# Fitting a nanobody to a charged helical surface

Acidic and basic side chains lie close together on the largely helical face of this target, a transcriptional regulator from Gammaproteobacteria. A binder that approaches one charge also approaches its opposite, and must compensate for the water it displaces from both.

Target sequence: MSLPPLYALRAFEVAARVNSFSKAAEVLNITPGAVSRHVRTLEMWFDCELFKRQGPRVEISEAGRVLAGQLHEGFRSIEWACRAFRSEKPPVAAEGTQYAHHEMVA

Starting nanobody (VHH): EVQLVESGGGLVEAGGSLRLSCVASGLTFDRYGMAWFRQVPGQEREFVSHILASGYYTYYADSVKGRFTISRDNAKNAMYLQMNELKPDDTAVYYCAALRPPVLGFRRPDKYAFWGQGTQVTVSS

Modelled complex:
Amino acid sequence: MSLPPLYALRAFEVAARVNSFSKAAEVLNITPGAVSRHVRTLEMWFDCELFKRQGPRVEISEAGRVLAGQLHEGFRSIEWACRAFRSEKPPVAAEGTQYAHHEMVA
Amino acid sequence: EVQLVESGGGLVEAGGSLRLSCVASGLTFDRYGMAWFRQVPGQEREFVSHILASGYYTYYADSVKGRFTISRDNAKNAMYLQMNELKPDDTAVYYCAALRPPVLGFRRPDKYAFWGQGTQVTVSS
């Protein structure tokens, strides 16, 4: 199952939350131009406008708000999983420490 | 058992305000997206508003944008709809509903697993 680039999804979700490419760039430690390119990559992948560009201002579109909401919930789940794993990670044993055997069989 | 109980409906003059409440029990409330739908007899249920499980994003039907505000208080297992500048066209039975994300079609009634019994809102002209 293919996804658009994860960096682009993350950049878009941040830009939607803070409603600003320059503020999102600060959060992500990249340039506003890079944020804009990530958003454009997603717009091409989805073949729809996610932000409306009206002169010097950008405004999220309705499609963008729907996607941002779903991504926000998705990244919440990812964050929860990572934090839960970090909190429950077993102590390092002398040998046989095996978190690297995290190969998943569903 | 999951129960959703609406309250706060009533009769109000055009231009007035009402605040609807929905109290949930029997579910992990902060895991569910919540919505308000409304229905006029003989018509299909119409989407009014949705709020994410986290509360971070809210969505509105065009007919109510700027007049209605959805909110939730996860500590009280409650969702609210503040309805301002009410119009006769807002007259309907209002239902709260819950869905488990992720769901892209949250404007569609068939995506919602749990429903309340409804509360009547009547706006006189």

All structures were modelled, and each outcome reflects a computed assessment of the interface rather than a measured affinity. Numbering is sequential along each chain, not an antibody scheme.

The starting nanobody engaged the target through two loops. CDR2 lay along the target's Arg65 to Arg76 stretch, while CDR3 reached target Glu62, Val66 and Gln70. Every swap below was made in the binder, and each variant was compared with the parent sequence, meaning the best design up to that point.

## 1. Positions 54 and 56

Ser54 to Asp with Tyr56 to Gln, both in CDR2, was predicted to strengthen binding. Ser54 had hydrogen-bonded to target Glu73. Asp54 bonded to target His72 instead and stayed against Arg76, whose positive charge may have offset repulsion from Glu73. Gln56 preserved the tyrosine's contacts with target Arg17 and His72. Binder Tyr57 gained hydrogen bonds to target Glu13, while binder Val103 lost its backbone bond to target Gln70. Both swaps were carried forward, their separate contributions unknown.

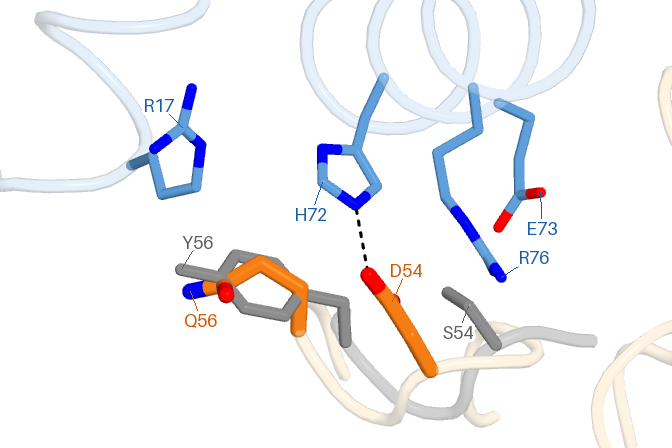
Ser54 to Asp and Tyr56 to Gln near Arg17, His72, Glu73 and Arg76, with old side chains gray, new ones orange and target residues blue. These views use one predicted model apiece and draw its polar contacts as dashes; a bond that most other predictions lack is treated as absent in the text.

## 2. Positions 57 and 101

Tyr57 to Trp in CDR2, with Pro101 to Ser in CDR3, ranked about level with the parent sequence. The larger ring traded tyrosine's hydrogen bonds for new packing against target Ala16, Ile60 and Arg65. Ser101 hydrogen-bonded to target Glu73, but binder Arg107 lost its salt bridge to target Glu62. Gains and losses may have cancelled, and neither swap was kept.

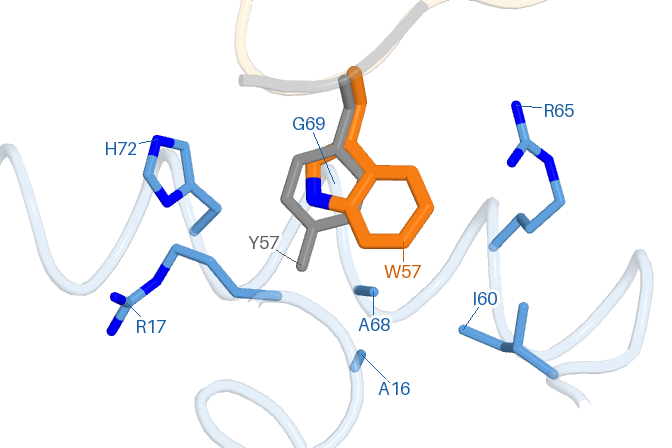
Tyr57 to Trp among target Ala16, Ile60, Arg65, Ala68 and Gly69.

## 3. Position 101

Pro101 to Ser alone left the ranking essentially unchanged. A hydrogen bond to target Glu73 replaced proline's packing there, and the backbone of binder Val103 bonded to the same glutamate. The new bonds perhaps only made up for displaced water, and the proline stayed.

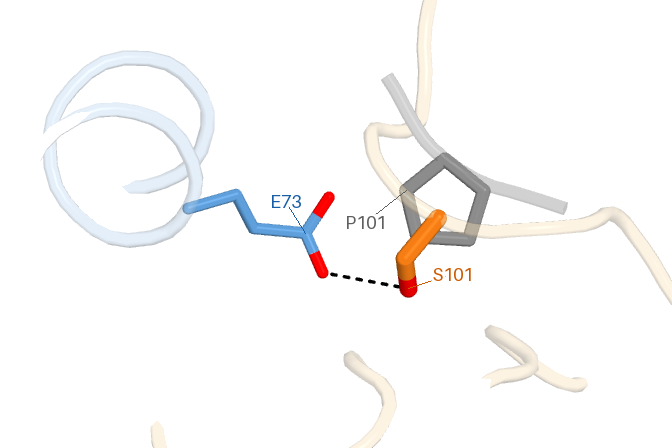
Pro101 to Ser beside target Glu73, with the old binder overlaid on the new pose.

## 4. Positions 53, 57, 102 and 104

The combination of Ala53 to Ser, Tyr57 to Trp, Pro102 to Gly and Leu104 to Phe was favored by the calculation. Ala53 had only grazed target Glu73 and Arg76, but Ser53 hydrogen-bonded to both, as suits a hydroxyl that can donate and accept. Trp57 again covered the patch around target Ala16 and Ala68. In CDR3, position 102 remained without stable contact, and Phe104 rested on target Gln70 as leucine had. Binder Asp30 also gained a backbone bond to target Arg76. All four swaps entered the parent sequence, with none individually credited.

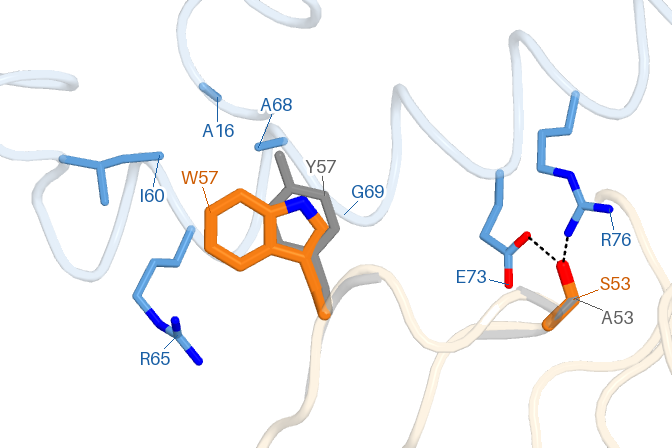
Tyr57 to Trp and Ala53 to Ser near target Ala16, Ala68, Glu73 and Arg76, with the old binder overlaid on the new pose.

## 5. Positions 31 and 52

Arg31 to Lys in CDR1, with Leu52 to Gln in CDR2, ranked worse and was dropped. Arginine had lain against target Trp80, which lysine hardly reached, perhaps because it lacks the flat guanidinium group. Gln52 bonded to the backbone of target Gly69 but gave up leucine's contact with His72. Binder Asp30 also lost its bond to target Arg76.

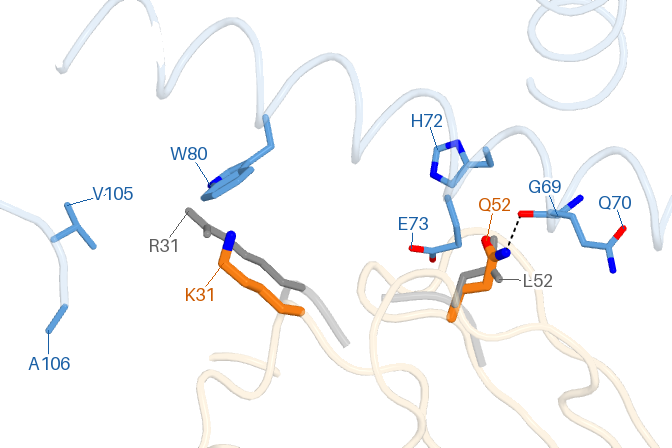
Leu52 to Gln and Arg31 to Lys near target Gly69, His72, Glu73 and Trp80.

## 6. Positions 31, 33, 58 and 104

The calculation strongly disfavored Arg31 to Tyr, Gly33 to Glu, Thr58 to Ala and Phe104 to Ala together. No reliable complex emerged, so new contacts could not be read. Gly33 had sat close to target Glu73, where another acid might be repelled, and alanine would offer target Gln70 less surface than phenylalanine had. The parent sequence stood.

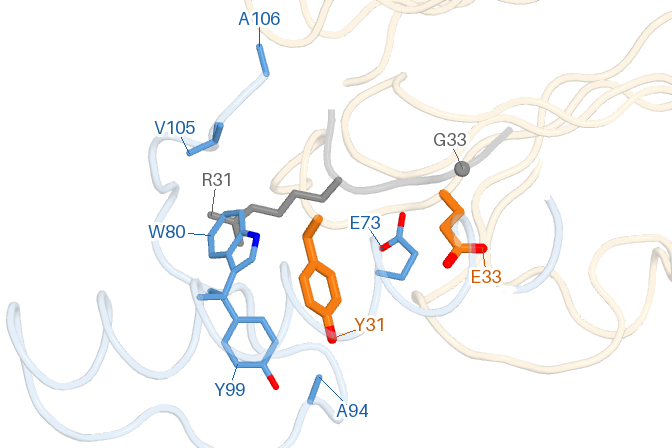
Arg31 to Tyr and Gly33 to Glu with target Glu73 and Trp80.

## 7. Positions 54 and 104

Asp54 to Ser with Phe104 to Leu ranked far worse and was rejected. The binding mode became uncertain, although both swaps restored starting residues, suggesting that their effects depended on the surrounding sequence. Removing the acid beside target His72 and Arg76 was a plausible cause, but the change next to target Gln70 could have contributed.

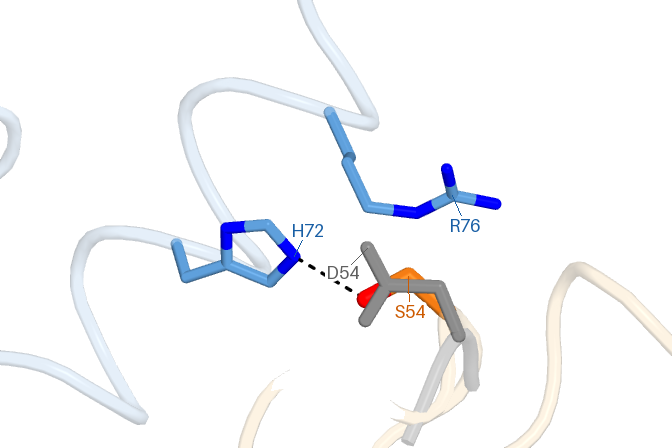
Asp54 to Ser beside target His72 and Arg76.

## 8. Positions 54 and 105

Asp54 to Asn with Gly105 to Asp was predicted to weaken binding greatly. The variant could not be placed with confidence and was discarded. It removed a charge beside target Arg76 and added one in CDR3, where glycine had only brushed target Gln70. Either change might have been responsible.

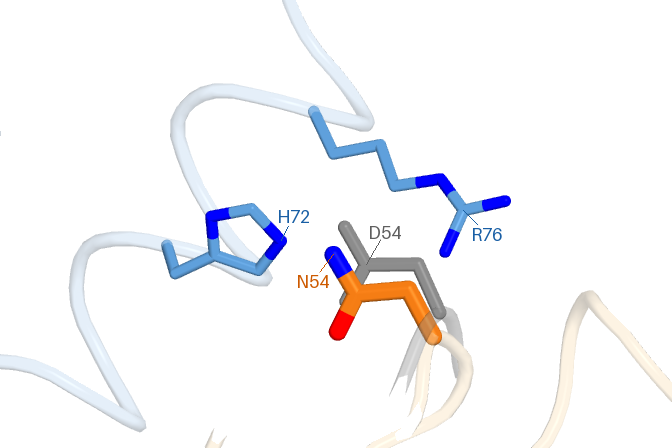
Asp54 to Asn beside target His72 and Arg76.

## 9. Positions 57, 58, 104 and 107

A variant carrying Trp57 to Arg, Thr58 to Val, Phe104 to Leu and Arg107 to Thr ranked much worse. It gave no dependable model of the complex and was set aside. Arginine would put a positive charge where tryptophan had packed against target Ala16, Ala68 and Arg65, probably a poor match, though the other swaps prevented firm attribution.

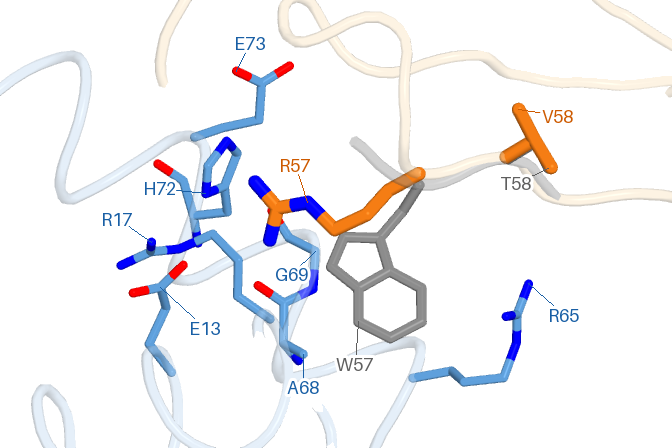
Trp57 to Arg and Thr58 to Val near target Arg17, Arg65 and Ala68, with the variant overlaid on the earlier pose.

## 10. Position 52

Leu52 to Gly ranked better and became the parent sequence. Leucine had packed against target Gly69, His72 and Glu73, whereas glycine made only a glancing contact with Glu73. Binder Trp57 now touched target His72 instead of Ile60. The lost contacts alone did not explain the gain, but removing the side chain may have let CDR2 settle more comfortably against the helix.

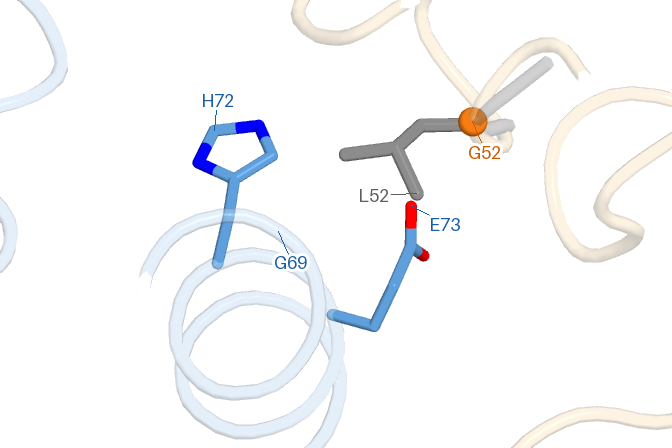
Leu52 to Gly facing target Gly69, His72 and Glu73.

## 11. Position 53

Ser53 to Arg was heavily disfavored by the calculation and was not kept. Serine's hydrogen bonds to target Glu73 and Arg76 vanished, and the new positive charge sat close to Arg76. CDR1 also lost its contacts with target Arg76 and Trp80. Repulsion and bulk probably combined to disturb both loops.

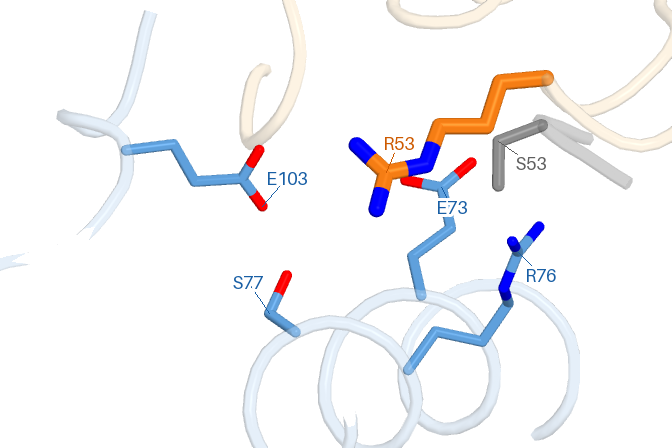
Ser53 to Arg near target Glu73, Arg76 and Ser77.

## 12. Positions 30, 31, 53 and 57

Together, Asp30 to Ser, Arg31 to Asn, Ser53 to Ala and Trp57 to Tyr ranked far below the parent sequence, which was retained. Ser30 scarcely reached target Arg76, and Asn31 lost target Trp80. Ala53 kept only the backbone bond to target Glu73. Tyr57 bonded to target Glu13 but left Ala16 and Arg65. The decline may have reflected these accumulated losses.

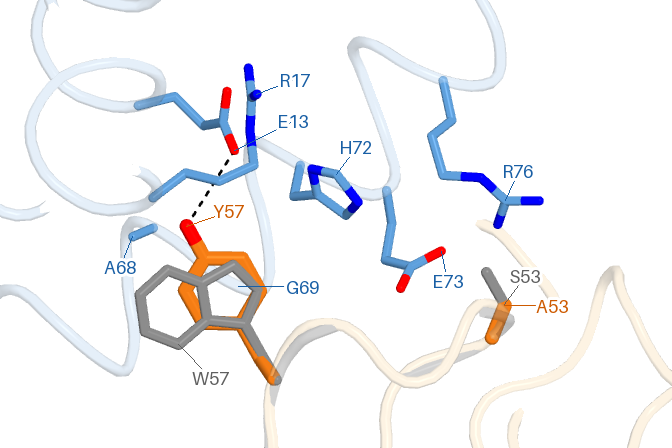
Trp57 to Tyr and Ser53 to Ala near target Glu13, His72, Glu73 and Arg76, with the old binder overlaid on the new pose.

## 13. Positions 57 and 107

Weaker binding was predicted for Trp57 to Tyr with Arg107 to Ile. Tyrosine again exchanged packing on target Ala16 and Arg65 for a hydrogen bond to Glu13. Isoleucine could not replace the salt bridge to target Glu62 and made no lasting contact. Either loss could have mattered, and neither swap was adopted.

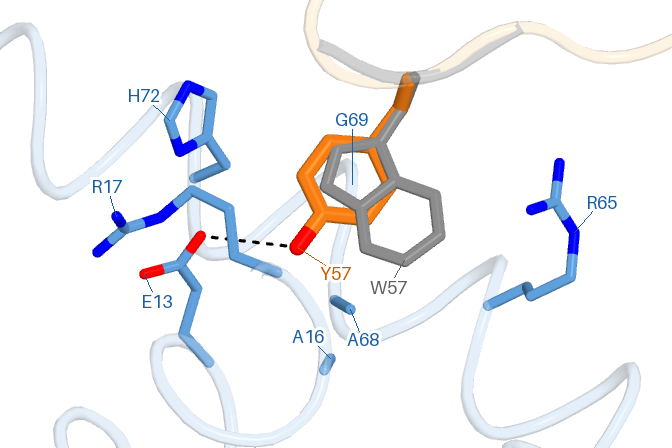
Trp57 to Tyr among target Glu13, Ala16, Arg65 and His72.

## 14. Position 54

Asp54 to Asn, this time alone, ranked far worse, so aspartate stayed. Asparagine kept the hydrogen bond to target His72 but lost the salt bridge that aspartate made with Arg76 in the parent sequence. Binder Gln56 and Trp57 also slipped off target His72. Because the two side chains are nearly the same shape, the result suggested that attraction to target Arg76 outweighed repulsion from Glu73.

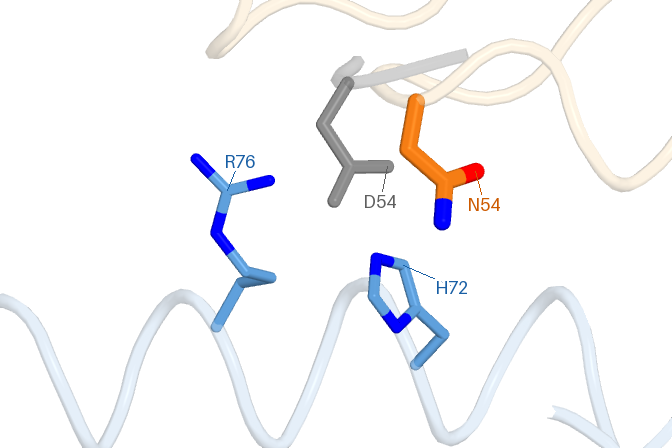
Asp54 to Asn next to target His72 and Arg76.

## 15. Positions 53, 57, 58 and 59

Ser53 to Lys, Trp57 to Gln, Thr58 to Asp and Tyr59 to Gln were jointly predicted to weaken binding sharply, and were rejected. The model found no convincing placement. Lysine would bring positive charge near target Arg76, while the glutamines removed two rings that had packed against target Arg65.

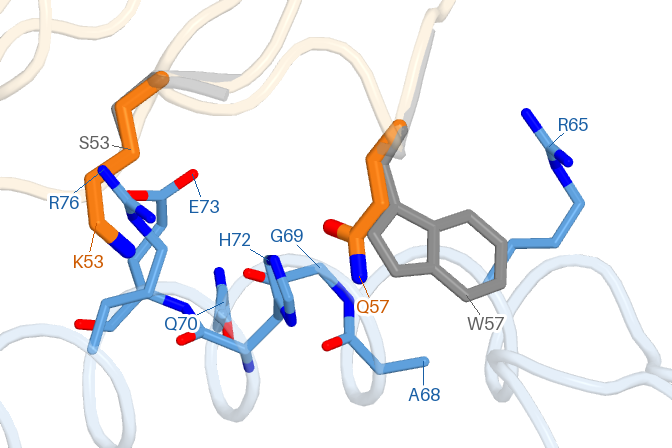
Trp57 to Gln and Ser53 to Lys near target Arg65, His72 and Arg76, with the variant overlaid on the earlier pose.

## 16. Positions 31, 56, 58 and 59

Arg31 to Trp, Gln56 to Leu, Thr58 to Tyr and Tyr59 to Glu together ranked much worse and went no further. The original residues had contacted target Trp80, Arg17, His72 and Arg65. With the new complex unresolved, the contacts could not show which swap was costly.

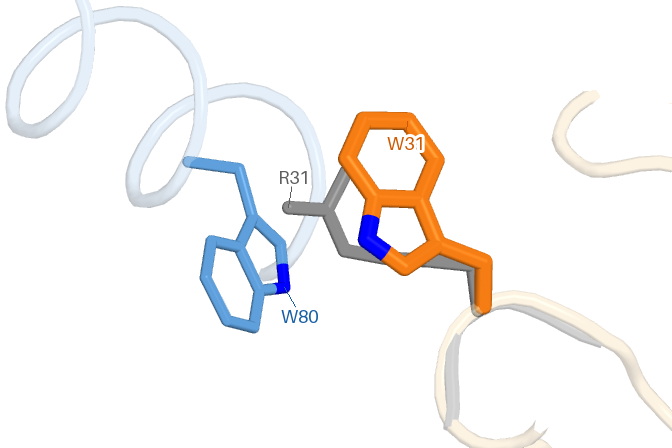
Arg31 to Trp beside target Trp80, with the variant overlaid on the earlier pose.

## 17. Positions 30 and 52

Asp30 to Glu with Gly52 to Arg was strongly disfavored and was not adopted. No trustworthy binding mode remained. Arginine may have crowded the space beside target Gly69 and Glu73, although the change at position 30, whose backbone had bonded to target Arg76, was not tested separately.

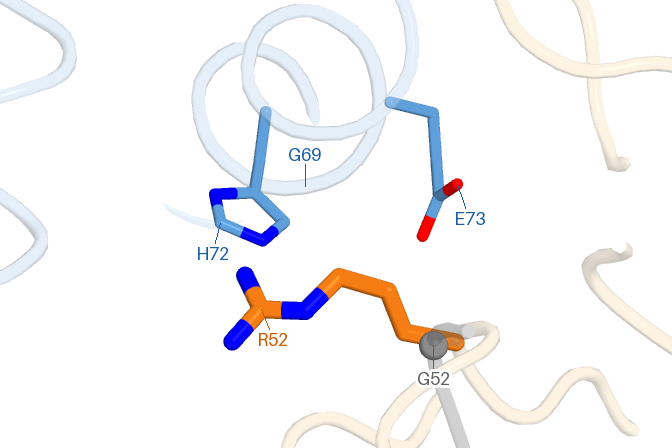
Gly52 to Arg facing target Gly69, His72 and Glu73.

## What the predictions favored

The best design was variant 10, which ranked far above the starting nanobody and had a confidently predicted interface.

Final sequence: EVQLVESGGGLVEAGGSLRLSCVASGLTFDRYGMAWFRQVPGQEREFVSHIGSDGQWTYYADSVKGRFTISRDNAKNAMYLQMNELKPDDTAVYYCAALRPGVFGFRRPDKYAFWGQGTQVTVSS

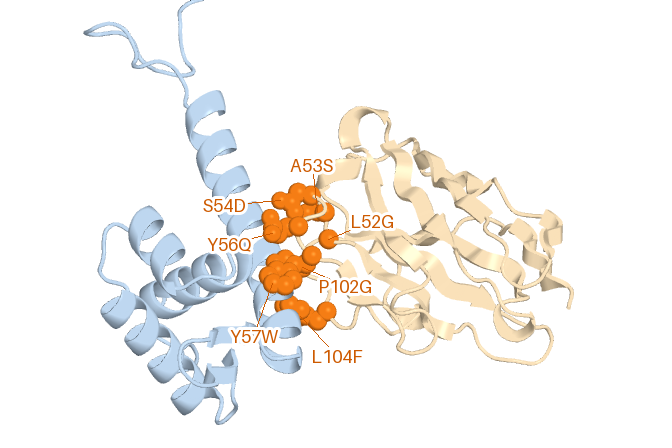
The final complex, with the target pale blue, the binder pale orange and side chains that differ from the start as orange spheres.

CDR2 carried most of the interface, and single swaps gave the firmest guidance there. The predictions favored glycine over leucine at binder position 52, serine over arginine at 53 between target Glu73 and Arg76, and a negatively charged aspartate at 54 beside target His72 and Arg76.

The other preferences were less certain because they came from combined swaps. Binder Trp57 supplied a broad ring over target Ala16, Arg65, Ala68, Gly69 and His72, while Gln56 lay against target Arg17 and His72. Binder Thr58 and Tyr59 hydrogen-bonded to target Arg65. At the edges, the best design paired its Asp30 backbone with target Arg76, its Arg31 with target Trp80, its Phe104 with target Gln70 and its Arg107 with target Glu62.

The predictions argued against bulk at binder position 52, a long basic side chain at 53, a neutral residue at 54, and stripping several rings from CDR2 at once. Extra hydrogen bonds from position 101 to target Glu73 brought no computed benefit. Overall, the calculation favored a compact CDR2 with a small hydroxyl and an acid facing target Arg76, followed by aromatic side chains along the helix.